# Redesigning a minibinder against a bacterial DUF3237 protein

The binder covers an exposed strand of a bacterial DUF3237 domain-containing protein, the proline-rich loop that follows it, and a neighbouring patch of nonpolar side chains bordered by polar loops. Every structure and binding outcome here comes from computational prediction, with nothing measured.

Target sequence: MVLGEYQITAGPLEMTIAGNTIFPDPETTGVGTIYAGPLNDFMVTMVPPIPDWRLVETDRMQPDWYWDAAPSGSNGPGFFISSNDLEIVTACTIREMPRFIGSFQTQAQDGTPLDHTIRLVMAWRGSLIGSWRFTAQTPNGAISGLRYVIFERTTP

Starting binder, 66 residues: MRYYIEYDVKEKKFYVEYYDEDGDFVEVIVPLKDVDKVKDPDIKLIIKVYIAIFGTKKSRIFRRLR

This is the structural model for those sequences.
Amino acid sequence: MVLGEYQITAGPLEMTIAGNTIFPDPETTGVGTIYAGPLNDFMVTMVPPIPDWRLVETDRMQPDWYWDAAPSGSNGPGFFISSNDLEIVTACTIREMPRFIGSFQTQAQDGTPLDHTIRLVMAWRGSLIGSWRFTAQTPNGAISGLRYVIFERTTP
Amino acid sequence: MRYYIEYDVKEKKFYVEYYDEDGDFVEVIVPLKDVDKVKDPDIKLIIKVYIAIFGTKKSRIFRRLR
Repeated sequence: MVLGEYQITAGPLEMTIAGNTIFPDPETTGVGTIYAGPLNDFMVTMVPPIPDWRLVETDRMQPDWYWDAAPSGSNGPGFFISSNDLEIVTACTIREMPRFIGSFQTQAQDGTPLDHTIRLVMAWRGSLIGSWRFTAQTPNGAISGLRYVIFERTTP
Repeated sequence: MRYYIEYDVKEKKFYVEYYDEDGDFVEVIVPLKDVDKVKDPDIKLIIKVYIAIFGTKKSRIFRRLR
């Protein structure tokens, strides 16, 4: 069951700006709640100012979403677990694991909209792991951000 | 290039750190008032985008363990 309270770990933020990679925000932890949504979906409460957002179970998977635990400086933060490692630990194929996606918008300090997407895989009971991406279009060019996320259930 | 960027709200300074193409560690310290005076266009852009996204009202410290 995915409903409940969670400790949420967000990994170091990796941002891309004009072909450069920057690391402006360290790993952080917080709390959140996943509760029943009004449309047979889920809703997520996280730390303000993030609004509550919809979390939807899906059978779609992006090819390189969680597949490789990349060292720092490759395709993402150095904490991503490869699909092979995940399948060994869970004794399941990745296609058999419940998958979830959600999207929401926040505003940058200057008011620029940031479009966020969080993709999660239920690795085992009480653990959702995945990625948190955002994009923005600024006068200085397109930017993107990526950090890993881990939702660890704190309620039985 | 890969840059680590931090802002100290008390000092009102950015710390931009990276390894150059020779592998040498470089630290560039930029007071907030001097951002428009930065000669390196990549570093200037990085700081301007940081300000746009995060603002300058609190410190953000990125700590690496090595």

The binder's first strand pairs with the backbone of target Thr21 and Phe23. Its second helix lies across target Ile17, Ile22 and Ile143, reaching Gln109 and Asp110, and its C-terminal loop meets target Asp25 and Pro26. All substitutions are in the binder. Each design is built on and compared with the reference, the best design so far, beginning with the starting binder.

## Design 1

With Glu6Gln, Val9Ala and Lys48Thr, predicted binding is stronger. Positions 6, in the first strand, and 9, in a loop, have no steady target contact before or after. On the helix, Thr48 just brushes target Asn140, where lysine made no lasting contact, while binder Phe62 loses its packing on target Pro12 and Phe23. These contacts do not explain the gain. All three substitutions carry forward in the new reference.

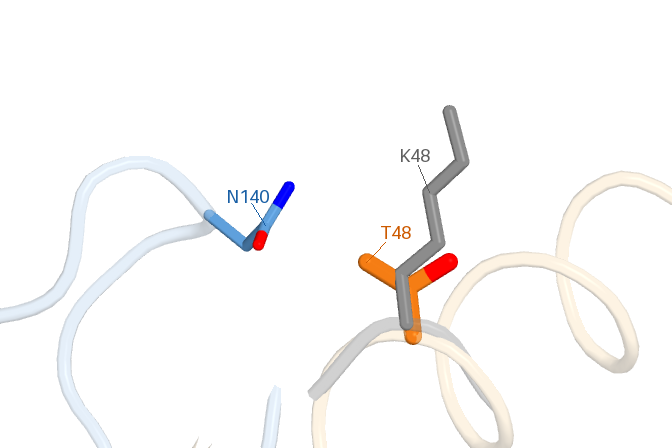
Lys48Thr beside target Asn140, with the old side chain in gray, the new one in orange and the target in blue. The close-ups each come from a single predicted structure, whose polar contacts are dashed; the description keeps to bonds found in a majority of the models.

## Design 2

The helix substitutions Asp42Leu and Val49Thr strengthen predicted binding. Leu42 packs against target Asn20, replacing the aspartate's hydrogen bond. Thr49 keeps valine's contact with target Ile17 and adds Ile143, although binder Ile5 loses target Ile22. Wider packing and one less charge to strip of water may help, but the two effects cannot be separated. This design becomes the reference.

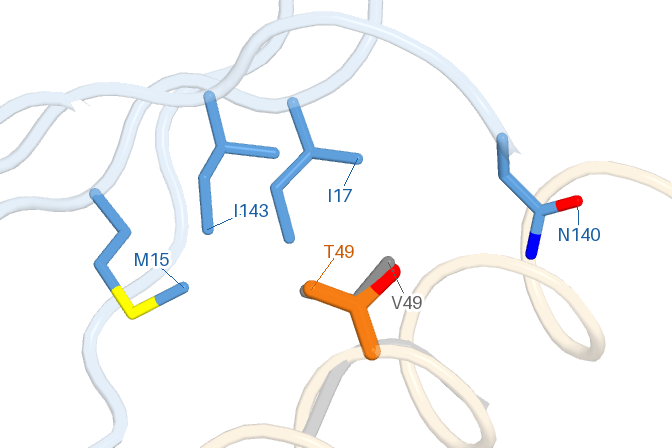
Val49Thr among target Met15, Ile17, Asn140 and Ile143.

## Design 3

Met1Thr, Arg2Trp and Phe54His make predicted binding much weaker, with no reliable placement of the binder. In the reference, Met1 hydrogen bonds through its backbone to target Asn20 and Thr21, Arg2 rests on target Phe23, and Phe54 covers target Leu13, Met15, Pro24 and Asp25. Polar histidine may suit that largely nonpolar patch poorly, but the new contacts are unknown.

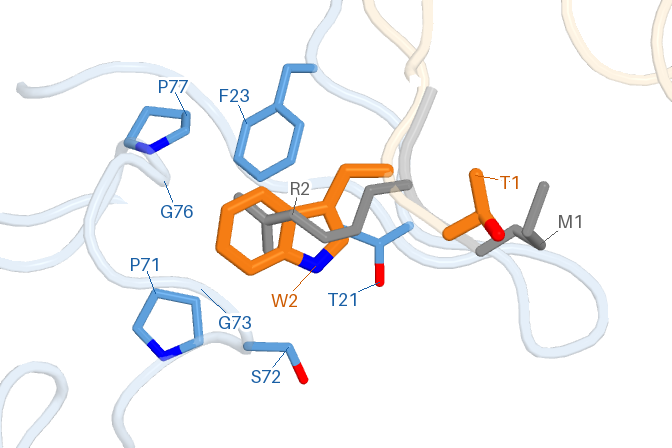
Arg2Trp and Met1Thr near target Thr21, Phe23 and Pro77.

## Design 4

Predicted binding is weaker with Arg60Tyr and Ile61Met, both in the C-terminal loop. Arg60 forms a salt bridge with target Asp25, whereas uncharged tyrosine only grazes Pro24 and Asp25. Met61 gives up isoleucine's faint contact with target Pro26. The missing charge pair is the likelier cause.

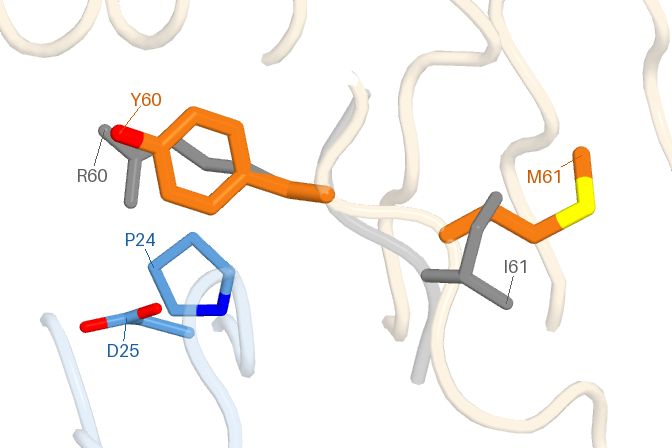
Arg60Tyr and Ile61Met beside target Pro24 and Asp25.

## Design 5

For Tyr3His and Ile53Pro, predicted binding is much weaker, and the binder's position is uncertain. The original Tyr3 packs on target Asn20 and Ile22 while its backbone pairs with Thr21 and Phe23. Ile53 packs on target Ile143 and makes a backbone hydrogen bond with Gln109. Proline lacks an amide hydrogen and could distort the helix, while histidine offers a smaller, more polar ring. Either might be responsible.

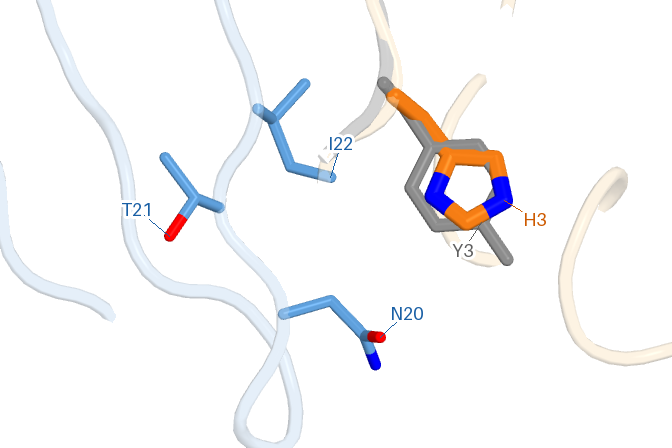
Tyr3His, laid onto the earlier design's pose, with target Asn20, Thr21 and Ile22.

## Design 6

Arg2Gln, Arg60Lys and Leu65Lys leave predicted binding about the same. Gln2 still packs on target Phe23 and adds Thr21, while Lys60 preserves the salt bridge with target Asp25. Lys65 drops leucine's contact with target Asn75, and binder Met1 loses its hydrogen bond to target Asn20. Lysine appears able to stand in for arginine at position 60, as their shared charge would suggest. Design 2 remains the reference.

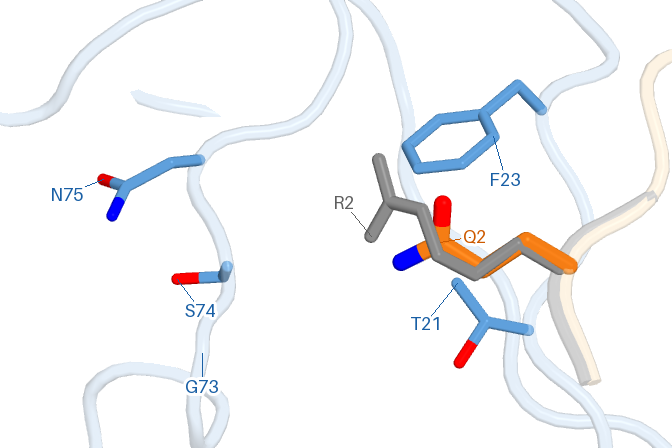
Arg2Gln with target Thr21, Phe23 and Asn75.

## Design 7

Combining Ile5Asp, Arg60Tyr and Phe62Met gives much weaker predicted binding. Asp5 still touches target Pro24 but loses the backbone pairing with Phe23, and it puts a charge beside a nonpolar ring. Tyr60 again forms no salt bridge. Met62 contacts target Phe23 and Pro24, leaving Asp25 and Pro26, which phenylalanine covered. Binder Thr48 and Thr49 gain hydrogen bonds to target Asn140, apparently too little to offset losses in both strand and loop.

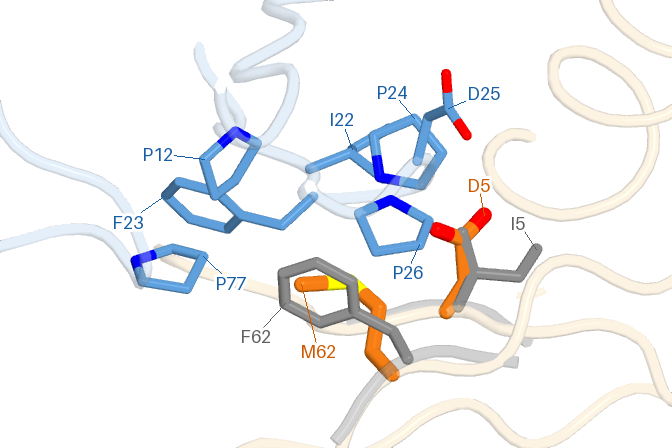
Phe62Met and Ile5Asp along target Ile22, Phe23, Pro24, Asp25 and Pro26.

## Design 8

Predicted binding is much weaker after Arg2Asn, Ile53Val and Arg60Pro. Asn2 keeps the contact with target Phe23. Val53 retains its backbone bond to target Gln109 but, being a carbon smaller, no longer packs on Ile143, which binder Thr49 also leaves. Pro60 has no steady target contact. Thinner helix packing and the lost salt bridge probably both contribute.

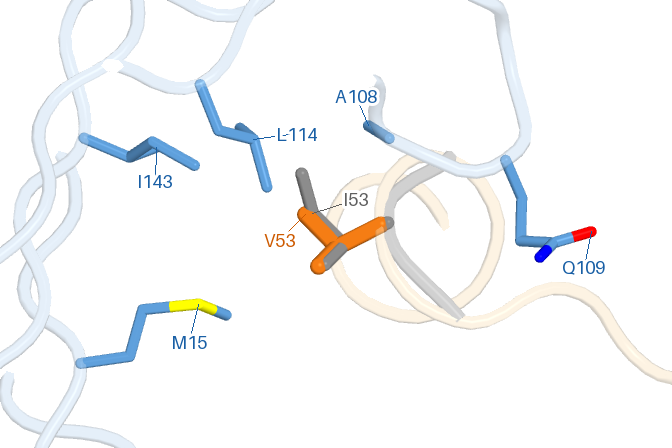
Ile53Val facing target Met15, Ala108, Gln109, Leu114 and Ile143.

## Design 9

Tyr3Phe, Tyr4Lys and Ala52Leu give stronger predicted binding. Phe3 preserves the strand pairing and the packing on target Asn20, though not on Ile22. Lys4 only skims target Phe23, surrendering tyrosine's packing there and its contacts with Asn75. On the helix, alanine packed only against target Asp110, whereas Leu52 also reaches Ala108 and Thr138. It keeps the backbone bond to Gln109 but loses the one to Asp110.

Nearby, binder Thr48 and Thr49 gain hydrogen bonds to target Asn140, and Thr49 leaves target Ile17. Binder Ile53 adds packing on target Leu114 while losing its backbone bond to Gln109. Because the strand substitutions mostly remove contacts, a better-seated helix is the plausible source of the gain, though Leu52 is not tested alone. All three substitutions pass into the new reference.

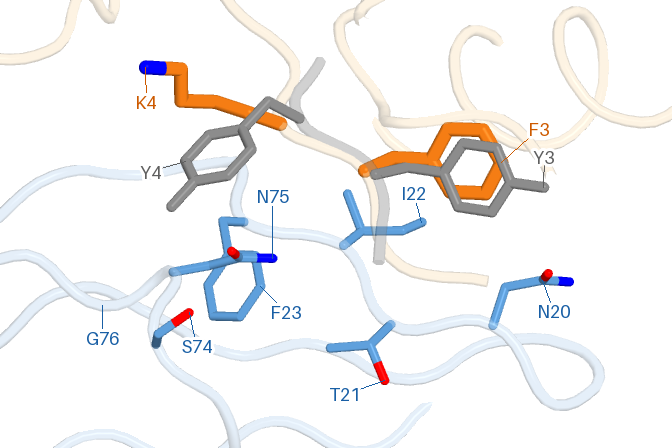
Tyr3Phe and Tyr4Lys near target Asn20, Ile22, Phe23 and Asn75.

## Design 10

With Phe3Ile and Arg60Glu, predicted binding is much weaker. Ile3 keeps the backbone pairing but no longer packs on target Asn20. Glu60 leaves target Asp25 and merely brushes Pro48 and Pro49. The binder shifts, and its Phe62 trades target Phe23 and Pro24 for Ala10, Thr28 and Trp132. Repulsion between glutamate and aspartate could be displacing the loop.

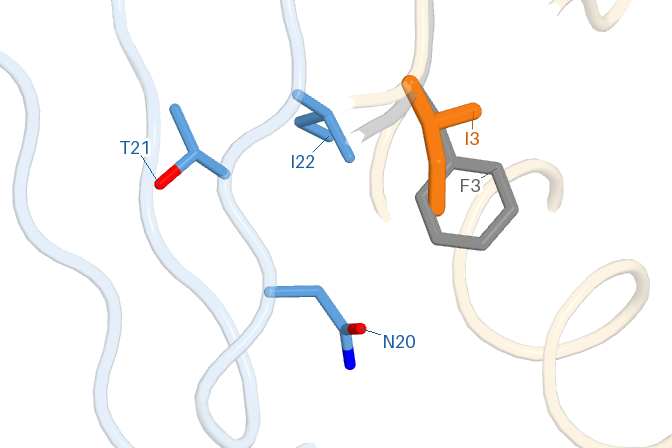
Phe3Ile beside target Asn20, Thr21 and Ile22.

## Design 11

Phe3Met and Phe54His weaken predicted binding. Met3 remains paired with the target strand, packing on Ile22 instead of Asn20. His54 touches only target Asp25, losing phenylalanine's contacts with Leu13 and Pro24. This supports the idea that position 54 needs a nonpolar ring, although the change at position 3 may share the cost.

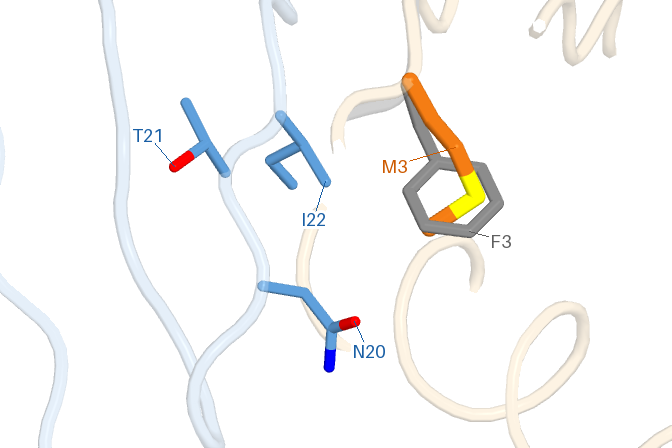
Phe3Met beside target Asn20, Thr21 and Ile22.

## Design 12

Predicted binding is essentially unchanged by Arg2Thr and Phe62Tyr. Thr2 packs on target Thr21 and Phe23, as arginine does, so this position seems not to need a charge. Tyr62 retains packing on target Phe23, Asp25 and Pro26, loses Pro24, and hydrogen bonds to the backbone of Phe23 and Asp25. The new bonds may only repay the cost of taking a hydroxyl out of water. Design 9 stays the reference.

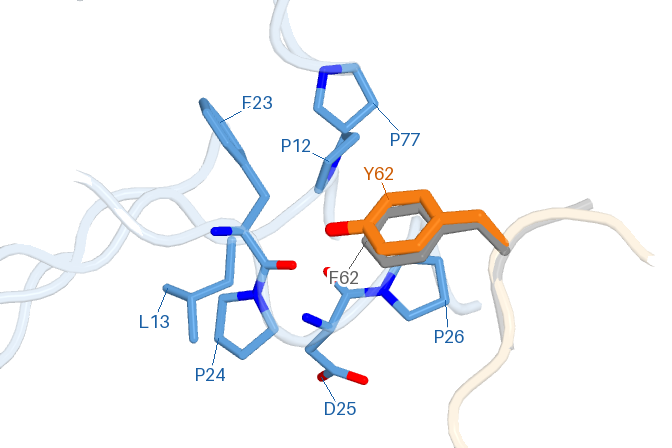
Phe62Tyr against target Phe23, Pro24, Asp25 and Pro26.

## Design 13

Phe3Leu, Leu52Phe and Phe62Trp result in weaker predicted binding. Like methionine, Leu3 exchanges target Asn20 for Ile22. Phe52 packs on target Pro139 and Asn140 instead of Ala108, Asp110 and Thr138, suggesting that the ring fits poorly in leucine's place, despite a regained backbone bond to Asp110. Trp62 adds target Pro12 and a hydrogen bond to the Phe23 backbone, but loses Pro24 and Asp25. No single substitution can be assigned the loss.

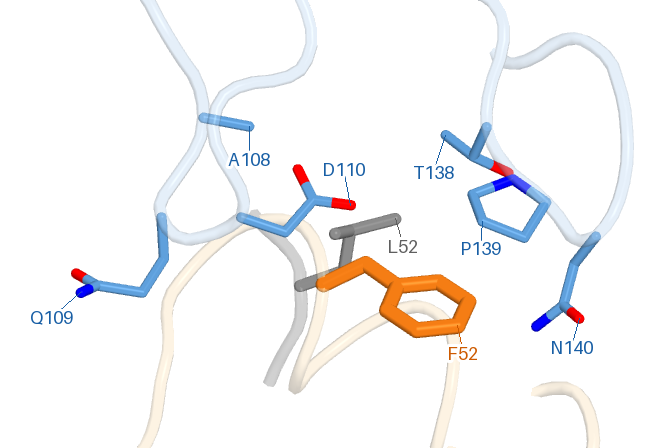
Leu52Phe among target Ala108, Asp110, Thr138, Pro139 and Asn140.

## Design 14

For Arg2Gln, Arg60Met and Phe62Tyr, predicted binding is weaker. Gln2 keeps target Phe23 but loses Thr21. Met60 has length without charge and hardly reaches target Asp25, while Tyr62 now has no steady target contact. Since Gln2 and Tyr62 each appear in designs with unchanged predictions, suspicion falls on position 60, whose salt bridge may help hold the loop in place.

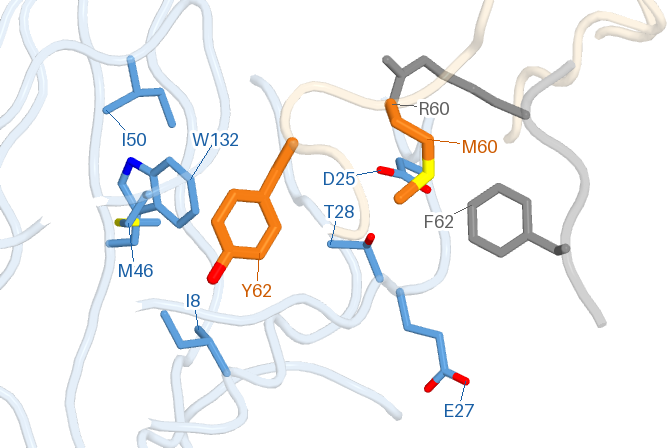
Phe62Tyr and Arg60Met, with the old binder laid onto the new pose, near target Asp25, Glu27, Thr28 and Trp132.

## Design 15

Arg2Lys, Ile51Phe and Ile61Leu make predicted binding much weaker. Lys2 retains target Phe23 but not Thr21, and helix position 51 only grazes target Gln109 with either side chain. Leu61 brushes target Val47 and Ile50 instead of Pro26. The binder shifts: its Arg60 loses the salt bridge with target Asp25, and its Phe62 leaves target Phe23 and picks up Trp132. That displacement could explain the drop, but the contacts do not reveal what triggers it.

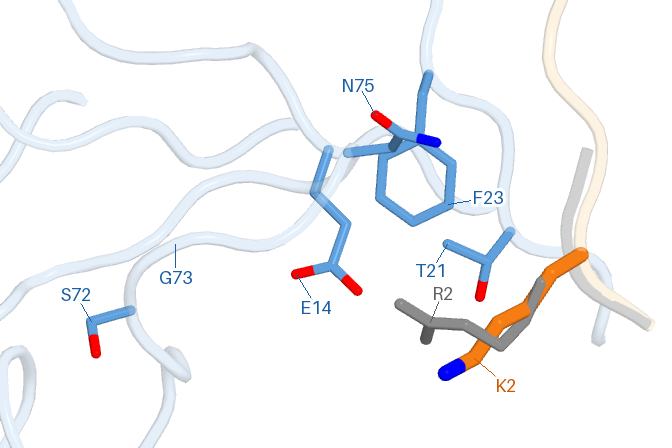
Arg2Lys near target Glu14, Thr21 and Phe23.

## Design 16

Predicted binding is weaker with Arg2Ile, Arg60His and Phe62Trp. Ile2 holds target Phe23 and loses Thr21. His60, probably mostly neutral, packs on target Asp25 without a salt bridge. Trp62 spreads over target Pro12, Phe23, Asp25, Pro26 and Pro77 and hydrogen bonds to the Phe23 backbone, though it leaves Pro24. The broader contact does not appear to replace the charge pair.

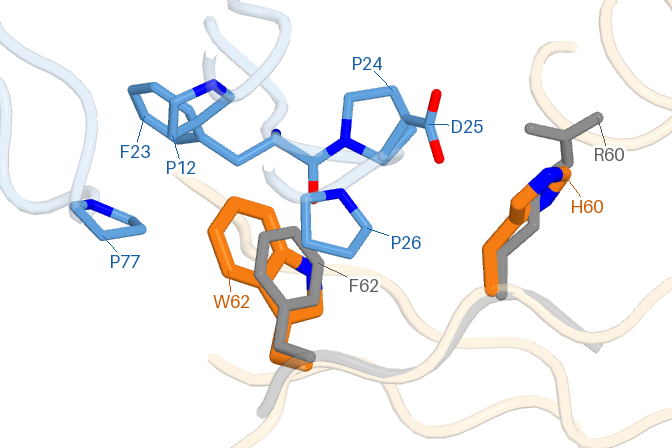
Phe62Trp and Arg60His with target Pro12, Phe23, Asp25, Pro26 and Pro77.

## Design 17

After Met1Ile, Ile51Met and Phe62Leu, predicted binding is much weaker. Ile1 preserves the backbone hydrogen bonds to target Asn20 and Thr21, and Met51 stays at the fringe of target Gln109. Leu62 keeps target Asp25 and Pro26 but loses Phe23 and Pro24. This is the clearest contact change and suggests that a flat aromatic ring spans the loop better, although effects at positions 1 and 51 cannot be excluded.

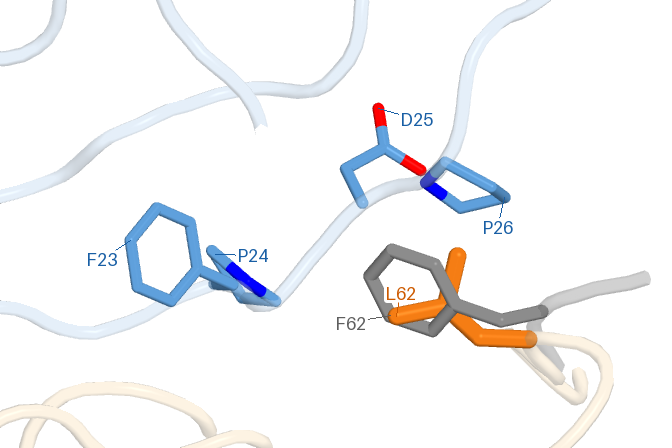
Phe62Leu against target Phe23, Pro24, Asp25 and Pro26.

## Design 18

Arg2Val, Thr49Tyr and Arg60Asn yield much weaker predicted binding. Val2 keeps target Phe23 without Thr21. Tyr49 packs on target Ile17, Thr138 and Ile143 and hydrogen bonds to Thr138 instead of Asn140. Its bulk seems to unseat its neighbours, since binder Leu45 and Thr48 lose target Asn140 and binder Leu52 loses target Thr138. Asn60 replaces the salt bridge with a hydrogen bond to the backbone of target Pro24, so both helix and loop may contribute to the drop.

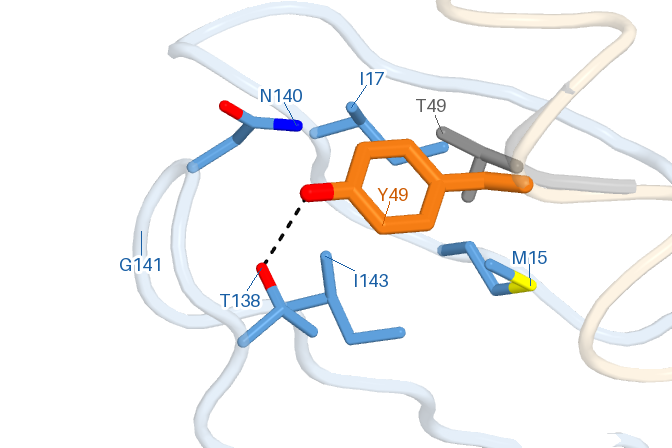
Thr49Tyr among target Ile17, Thr138, Asn140 and Ile143.

## The final design

Design 9 is the best overall, with a confidently modelled interface and much stronger predicted binding than the starting binder. It carries Tyr3Phe, Tyr4Lys, Glu6Gln, Val9Ala, Asp42Leu, Lys48Thr, Val49Thr and Ala52Leu.

Final sequence: MRFKIQYDAKEKKFYVEYYDEDGDFVEVIVPLKDVDKVKDPLIKLIITTYILIFGTKKSRIFRRLR

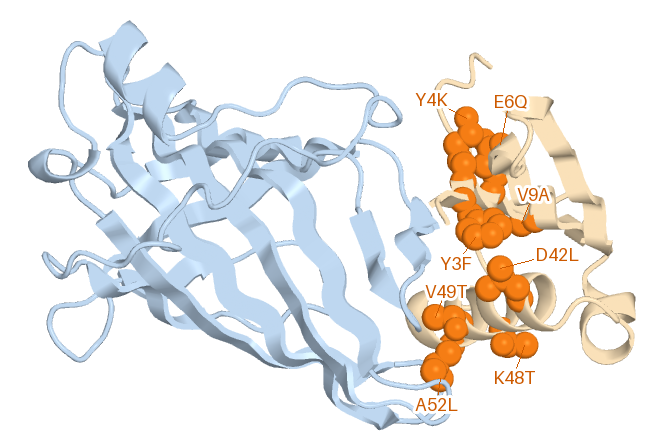
The whole final complex, with the target in pale blue, the binder in pale orange and side chains that differ from the start as orange spheres.

## What this target wants from a binder

The predictions favor backbone pairing of binder positions 1, 3 and 5 with target Thr21 and Phe23. Position 3 does best with phenylalanine or tyrosine against target Asn20, and position 5 with a nonpolar residue such as isoleucine against target Pro24. Position 2 tolerates glutamine or threonine in place of arginine.

On the helix, they favor threonines at 48 and 49 beside target Asn140, with Leu45 and Ile46 covering target Ile17 and Ile22. Leucine suits position 52, against target Ala108, Asp110 and Thr138. Isoleucine at 53 meets target Met15, Leu114 and Ile143, while the rings of Tyr50 and Phe54 rest on target Pro24, with Phe54 also covering Leu13.

In the loop, they favor arginine or lysine at 60 to pair with target Asp25, and phenylalanine or tyrosine at 62 across target Phe23 to Pro26.

Because substitutions come in groups, the warnings are inferences. The predictions disfavor a neutral or acidic residue at 60, an aliphatic side chain at 3 or 62, tryptophan at 62, aspartate at 5, histidine at 3 or 54, valine or proline at 53, and bulky rings at 49 or 52.